Minibinder design against a DUF1579 domain-containing protein

The target was a bacterial DUF1579 domain-containing protein. Its site consisted mostly of β-strands, rich in aromatic and aliphatic side chains and bordered by loops. Structures and outcomes alike were computed rather than measured, so every statement about binding is a prediction.

Target sequence: MKTFALLLLVLTTSTLAQHSSSAQLEEMKKLDFLIGEWKGEGWAEFIPGQRRTSSITENVQPKLGGMVLLIEGLGKAKVAGKEEEVAVHHALGIVSYDATAKQYRLKSYLADGRSTEAEAEFVEEGFQWRFQTPQGASIRYTVTLTEQGEWFEKGELSQDGKSWRQFHEMTLQKVK

Starting binder, 71 residues: QIFHFLDNEEFKKLKKEVEDFYDKNKDKIKTLDDFIDLAVEYFEKKYGGALYDNLIQLYFAIKDVFKEKNQ

Computed backbone of the complex, before any changes:
Amino acid sequence: MKTFALLLLVLTTSTLAQHSSSAQLEEMKKLDFLIGEWKGEGWAEFIPGQRRTSSITENVQPKLGGMVLLIEGLGKAKVAGKEEEVAVHHALGIVSYDATAKQYRLKSYLADGRSTEAEAEFVEEGFQWRFQTPQGASIRYTVTLTEQGEWFEKGELSQDGKSWRQFHEMTLQKVK
Amino acid sequence: QIFHFLDNEEFKKLKKEVEDFYDKNKDKIKTLDDFIDLAVEYFEKKYGGALYDNLIQLYFAIKDVFKEKNQ
């Protein structure tokens, strides 16, 4: 009786772990279109009417046998008081799939040591990740591939969760 | 891209800096647009490129301070 109960518990635990791992890998494969090295340009209007341009690179690699994606993003732009473009955005992110919650997750870190988490999902327009500022504004980014195989991404901002303003867009070409 | 946002203590500090800037420059600030132009240029220079991910929050701090100072 004890031996059978212990064996059943072990088998049940192993089966659940196998299903979670399989579901995680299957869902992560849906993001294979992002894998590669990418370069291009974008714009941002953080302040309405004040458009800024930047050069952008993204490096996306599968890790842990495809269970996660590692994404390194770098943005360079001209800023007031500097003669040359400077790195204005440098982040390292990990995308994973939480099979229990049925939810993609993105955890990212900046060069200054700050980090954040976002929930992500496929929507009609592409793959979207979302978060709120601690002060309650909502931000969402949506990425898709164009017919030419370009990484097309837009960022949208809302202060009420209902009205959205596009503040960011980028188009990247795969270089490797 | 993924932006990392100031927490509430960091935002409160930024907003205080924006408030102090308003107080020092209020003779030059007649409209919200005046305040935006002056403050964004000042704070971008002060922080170089490091404020770029937080320009949205700077804009919110500017709007908040302007509203509070012109009630």

The binder met this site mainly through its N-terminal loop, helices 2 and 3, and the loop joining them. Each candidate carried one binder substitution and was compared with the incumbent, the best design so far.

Candidate 1. With lysine in place of Glu44, the binder was predicted to bind about equally well. The helix 2 glutamate had formed a salt bridge with target Arg52, whereas lysine only grazed target Ala80. The bridge appeared dispensable, although new contacts elsewhere may have compensated. Glu44 stayed.

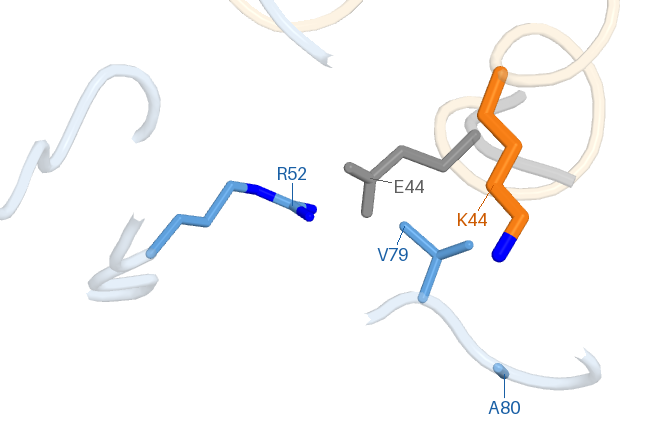
Lysine (orange) in place of Glu44 (gray), with target Arg52, Val79 and Ala80 (blue). Throughout, dashed lines are the polar contacts of just the one model drawn; a bond that most other predictions lack is treated as absent in the text.

Candidate 2. Tyrosine in place of Ile2 was annotated as making no predicted difference to binding. Both side chains, in the N-terminal loop, lay against target Leu106, Ser108 and Trp129, and tyrosine added a backbone hydrogen bond to target His89. This largely nonpolar patch seemed to accommodate a ring without rewarding it. Ile2 stayed.

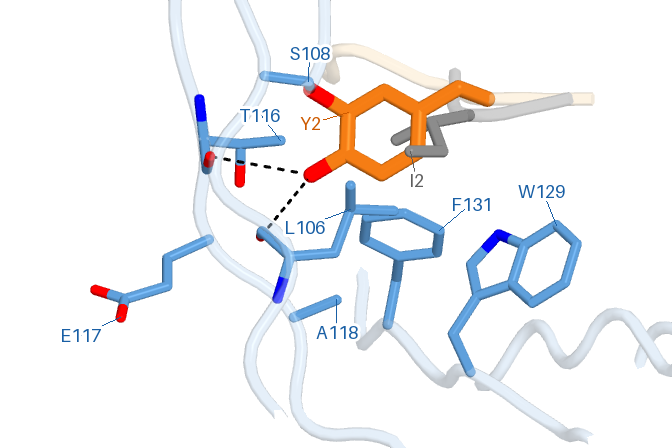
Tyrosine in place of Ile2, with target Leu106, Ser108 and Trp129.

Candidate 3. Aspartate in place of Glu10 was binding-neutral in the model. The helix 1 glutamate had only brushed target Arg114, and the shorter acid made no lasting target contact, so there was probably little to lose. Glu10 stayed.

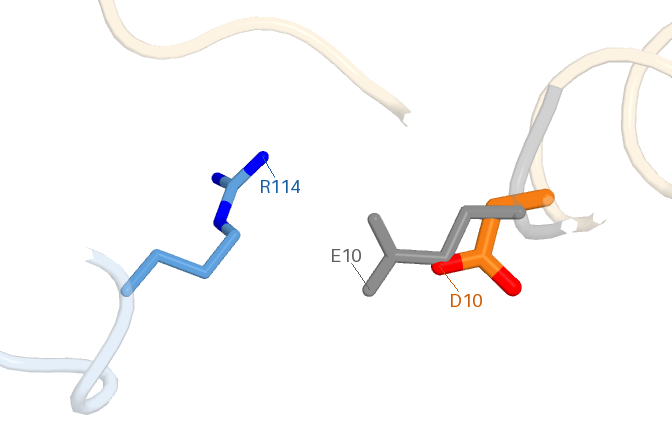
Aspartate in place of Glu10, with target Arg114.

Candidate 4. According to the model, tyrosine in place of Phe5 likely had no effect on binding. This loop ring still rested on target Phe131, Thr133 and Ile139, and tyrosine gained a hydrogen bond to target Tyr141. That bond may merely have repaid the cost of stripping water from the hydroxyl. Phe5 stayed.

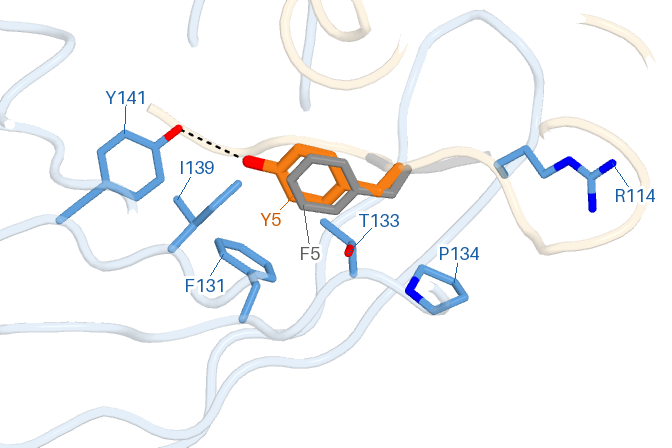
Tyrosine in place of Phe5, with target Phe131, Thr133, Ile139 and Tyr141.

Candidate 5. Valine in place of Ile2 was predicted to preserve the incumbent's affinity. The smaller side chain kept target Leu106 and Ser108 and traded Trp129 for Phe131, while its backbone bonded to target His89. Together with the tyrosine result, this suggested that the patch tolerated hydrophobic groups of several sizes. Ile2 stayed.

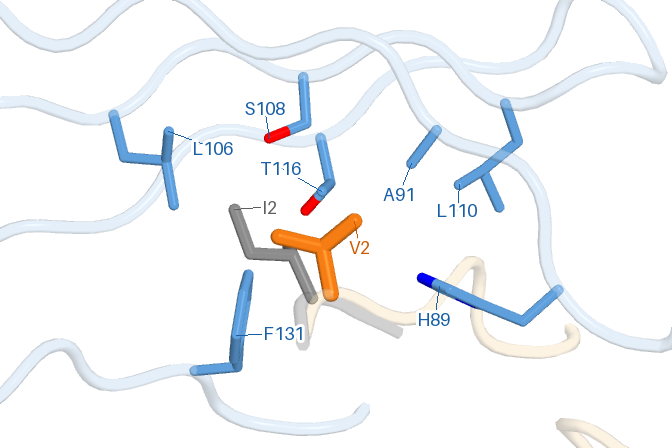
Valine in place of Ile2, with target His89, Leu106, Ser108 and Phe131.

Candidate 6. Given tyrosine in place of Asn8, the binder was expected to bind about as well as before. The helix 1 asparagine had hydrogen-bonded to target Gln135, while tyrosine merely skimmed target Pro134. Binder Leu6 also lost its backbone bond to Gln135, so neither link seemed essential. Asn8 stayed.

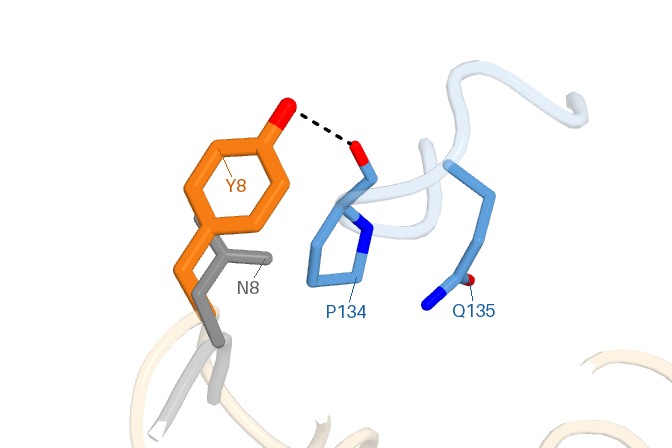
Tyrosine in place of Asn8, with target Pro134 and Gln135.

Candidate 7. Alanine in place of Gly49 was annotated as improving predicted binding. In the loop between helices 2 and 3, glycine had scarcely reached target Val79 and Val88, whereas alanine settled against Val88. Its methyl group plausibly added hydrophobic contact and may also have stiffened the loop. This candidate became the incumbent.

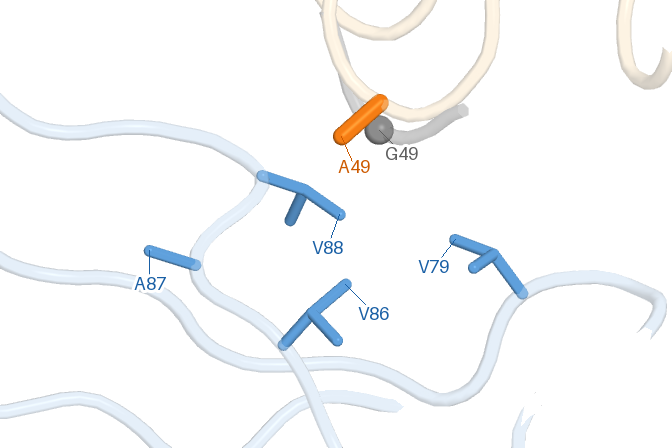
Alanine in place of Gly49, with target Val79 and Val88.

Candidate 8. Glutamine in place of Phe60 was computed to be neutral for binding. The helix 3 ring had covered target Ala137, Leu157 and Gln159; glutamine made only glancing contact with Gln159, which also lost its hydrogen bond to binder Lys63. That patch apparently contributed little. Phe60 stayed.

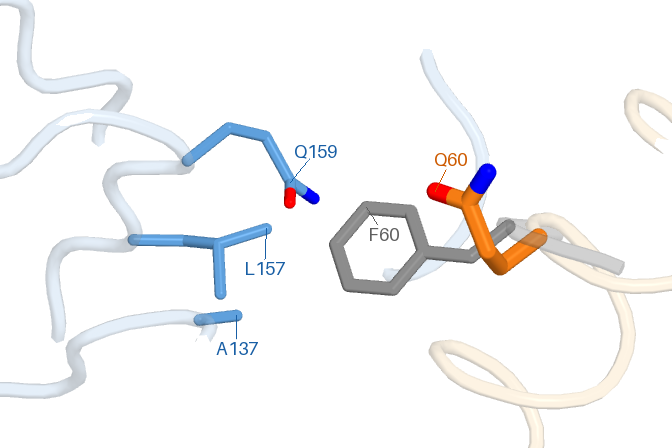
Glutamine in place of Phe60, with target Ala137, Leu157 and Gln159.

Candidate 9. By the model's account, alanine in place of Phe3 likely enhanced binding. Phenylalanine had pressed against target Phe46, Tyr141 and Phe167, while alanine touched target Phe131 instead. Although aromatic rings often pack well together, this one may have crowded the site and kept the N-terminal loop from seating well. This candidate became the incumbent.

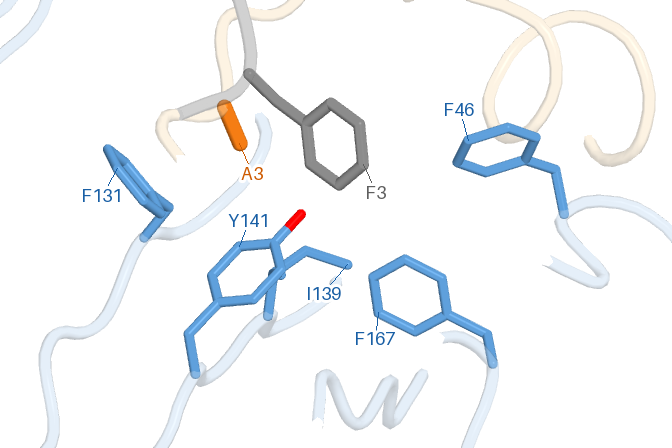
Alanine in place of Phe3, with target Phe46, Phe131, Tyr141 and Phe167.

Candidate 10. Phenylalanine in place of binder Ile56 was predicted to raise affinity over the incumbent. This helix 3 position kept target Phe46 and Phe167 and exchanged Leu157 for Ile139. The ring probably filled the hydrophobic hollow better, perhaps using room vacated by binder Phe3. Binder Ile2 also shifted onto target Thr116, Trp129 and Tyr141. This candidate became the incumbent.

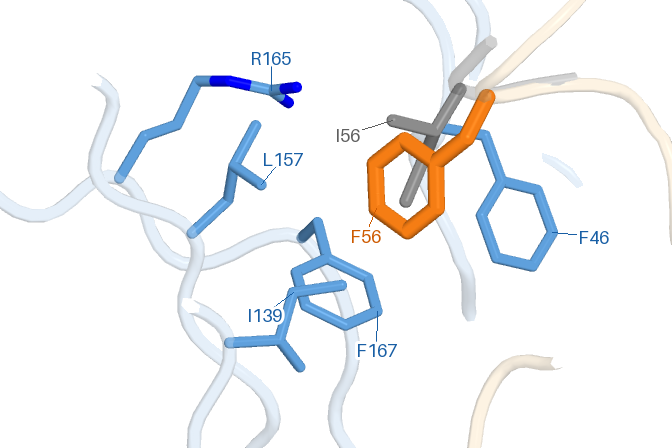
Phenylalanine in place of binder Ile56, with target Phe46, Ile139, Leu157 and Phe167.

Candidate 11. With tyrosine in place of Phe56, the binder was predicted to bind far worse. The ring kept target Phe46 but left Ile139 and Phe167 for Leu157, and binder Ile2 lost its recently gained contacts. The hydroxyl probably suited the nonpolar hollow poorly and displaced the ring. Phe56 stayed.

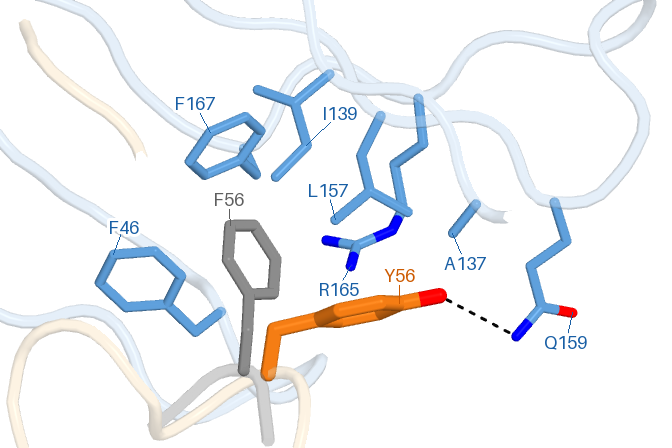
Tyrosine in place of Phe56, with target Phe46, Ile139, Leu157 and Phe167.

Candidate 12. Lysine in place of Ile2 was annotated as weakening predicted binding. Isoleucine had nestled among target Leu106, Thr116, Trp129, Phe131 and Tyr141. Lysine turned toward target Ile71 and Ala91 and formed a salt bridge with Glu58, while binder Ala3 lost its backbone bonds to target Thr116 and Tyr141. The charge pair apparently could not offset leaving the hydrophobic patch. Ile2 stayed.

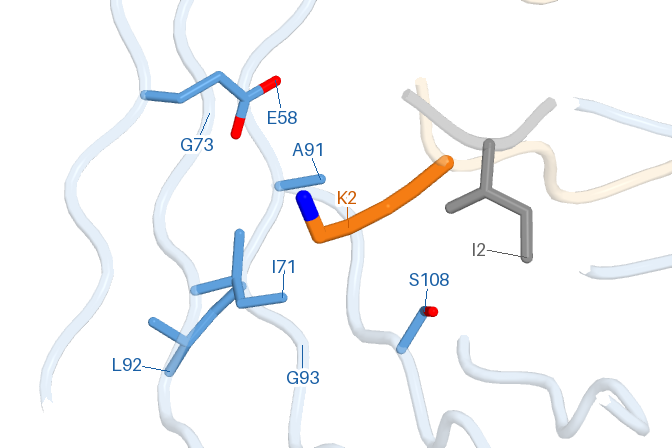
Lysine in place of Ile2, with target Glu58, Ile71, Ala91 and Ser108.

Candidate 13. Methionine in place of Ala3 was a predicted loss for binding. The longer side chain reached target Phe46, Phe131, Ile139 and Tyr141, but alanine's backbone hydrogen bonds to target Thr116 and Tyr141 disappeared. Bulk here seemed to compromise the loop's fit. Ala3 stayed.

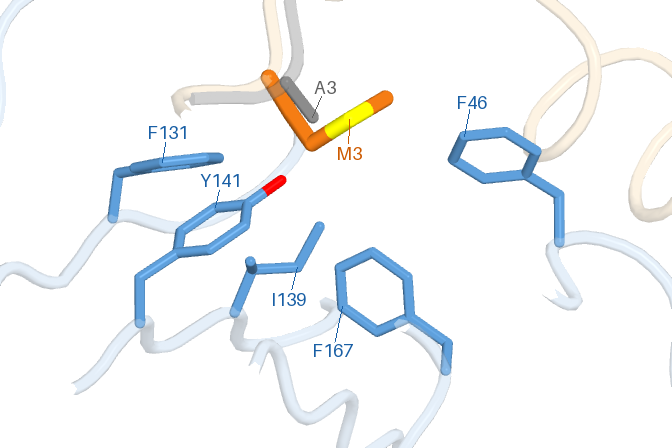
Methionine in place of Ala3, with target Phe46, Phe131, Ile139 and Tyr141.

Candidate 14. The model indicated that tyrosine in place of Ala3 likely diminished binding. The ring contacted target Phe46, His89, Tyr141, Phe167 and His168, and the backbone bond to Tyr141 survived, but that to Thr116 did not. Binder Gln1 and Ile2 also shifted, again suggesting that a large side chain unsettled the loop. Ala3 stayed.

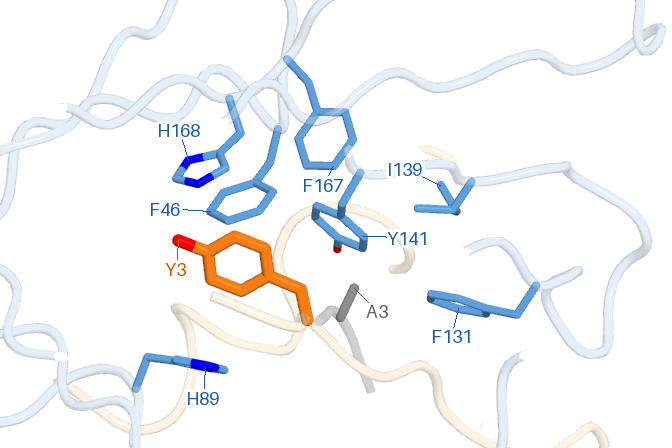
Tyrosine in place of Ala3, with target Phe46, His89, Tyr141, Phe167 and His168.

Candidate 15. Isoleucine in place of Leu55 was predicted to reduce affinity sharply relative to the incumbent. Both isomers, on helix 3, contacted target Phe46 and Arg52, and isoleucine added Ile47, so local contacts did not explain the drop. Branching close to the backbone may have disturbed the helix, and binder Ile2 lost target Thr116, Trp129 and Tyr141. Leu55 stayed.

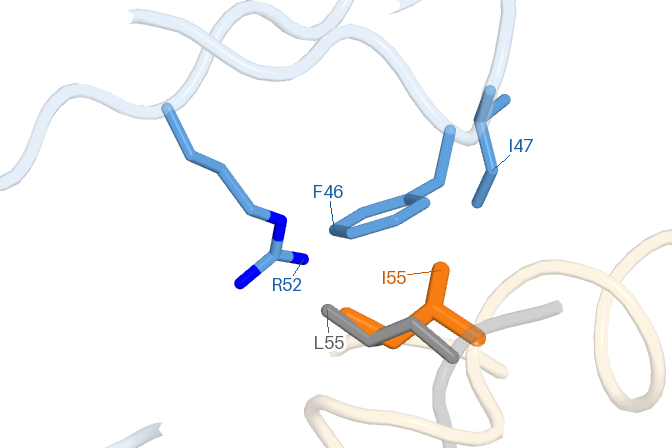
Isoleucine in place of Leu55, with target Phe46, Ile47 and Arg52.

The best design overall was candidate 10, which combined Ala3, Ala49 and Phe56. It was predicted to bind far better than the starting binder, and its interface was modelled with confidence.

Final sequence: QIAHFLDNEEFKKLKKEVEDFYDKNKDKIKTLDDFIDLAVEYFEKKYGAALYDNLFQLYFAIKDVFKEKNQ

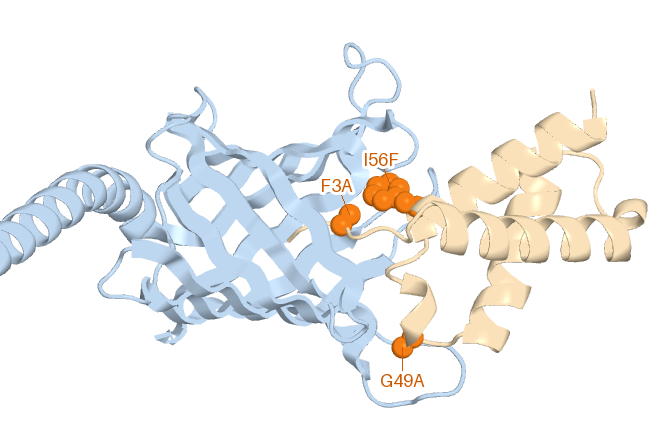
The final complex, with the target pale blue, the binder pale orange and the side chains that differed from the start as orange spheres.

The predictions favored a binder whose N-terminal loop lay close along the target's strands. That meant a hydrophobic residue at position 2, a small one at position 3 with its backbone free to bond to target Thr116 and Tyr141, and a ring at position 5 against target Phe131 and Ile139. Binder His4 bonded to target Ser108 but was never varied. On helix 3, the predictions favored leucine at 55 and phenylalanine at 56, both against target Phe46. Alanine was preferred to glycine at 49, although its contact with target Val88 did not persist in the final model. Binder positions 8, 10, 44 and 60 tolerated the substitutions tried. The features to avoid, by these predictions, were lysine at 2, bulk at 3, isoleucine at 55 and a hydroxyl on the ring at 56.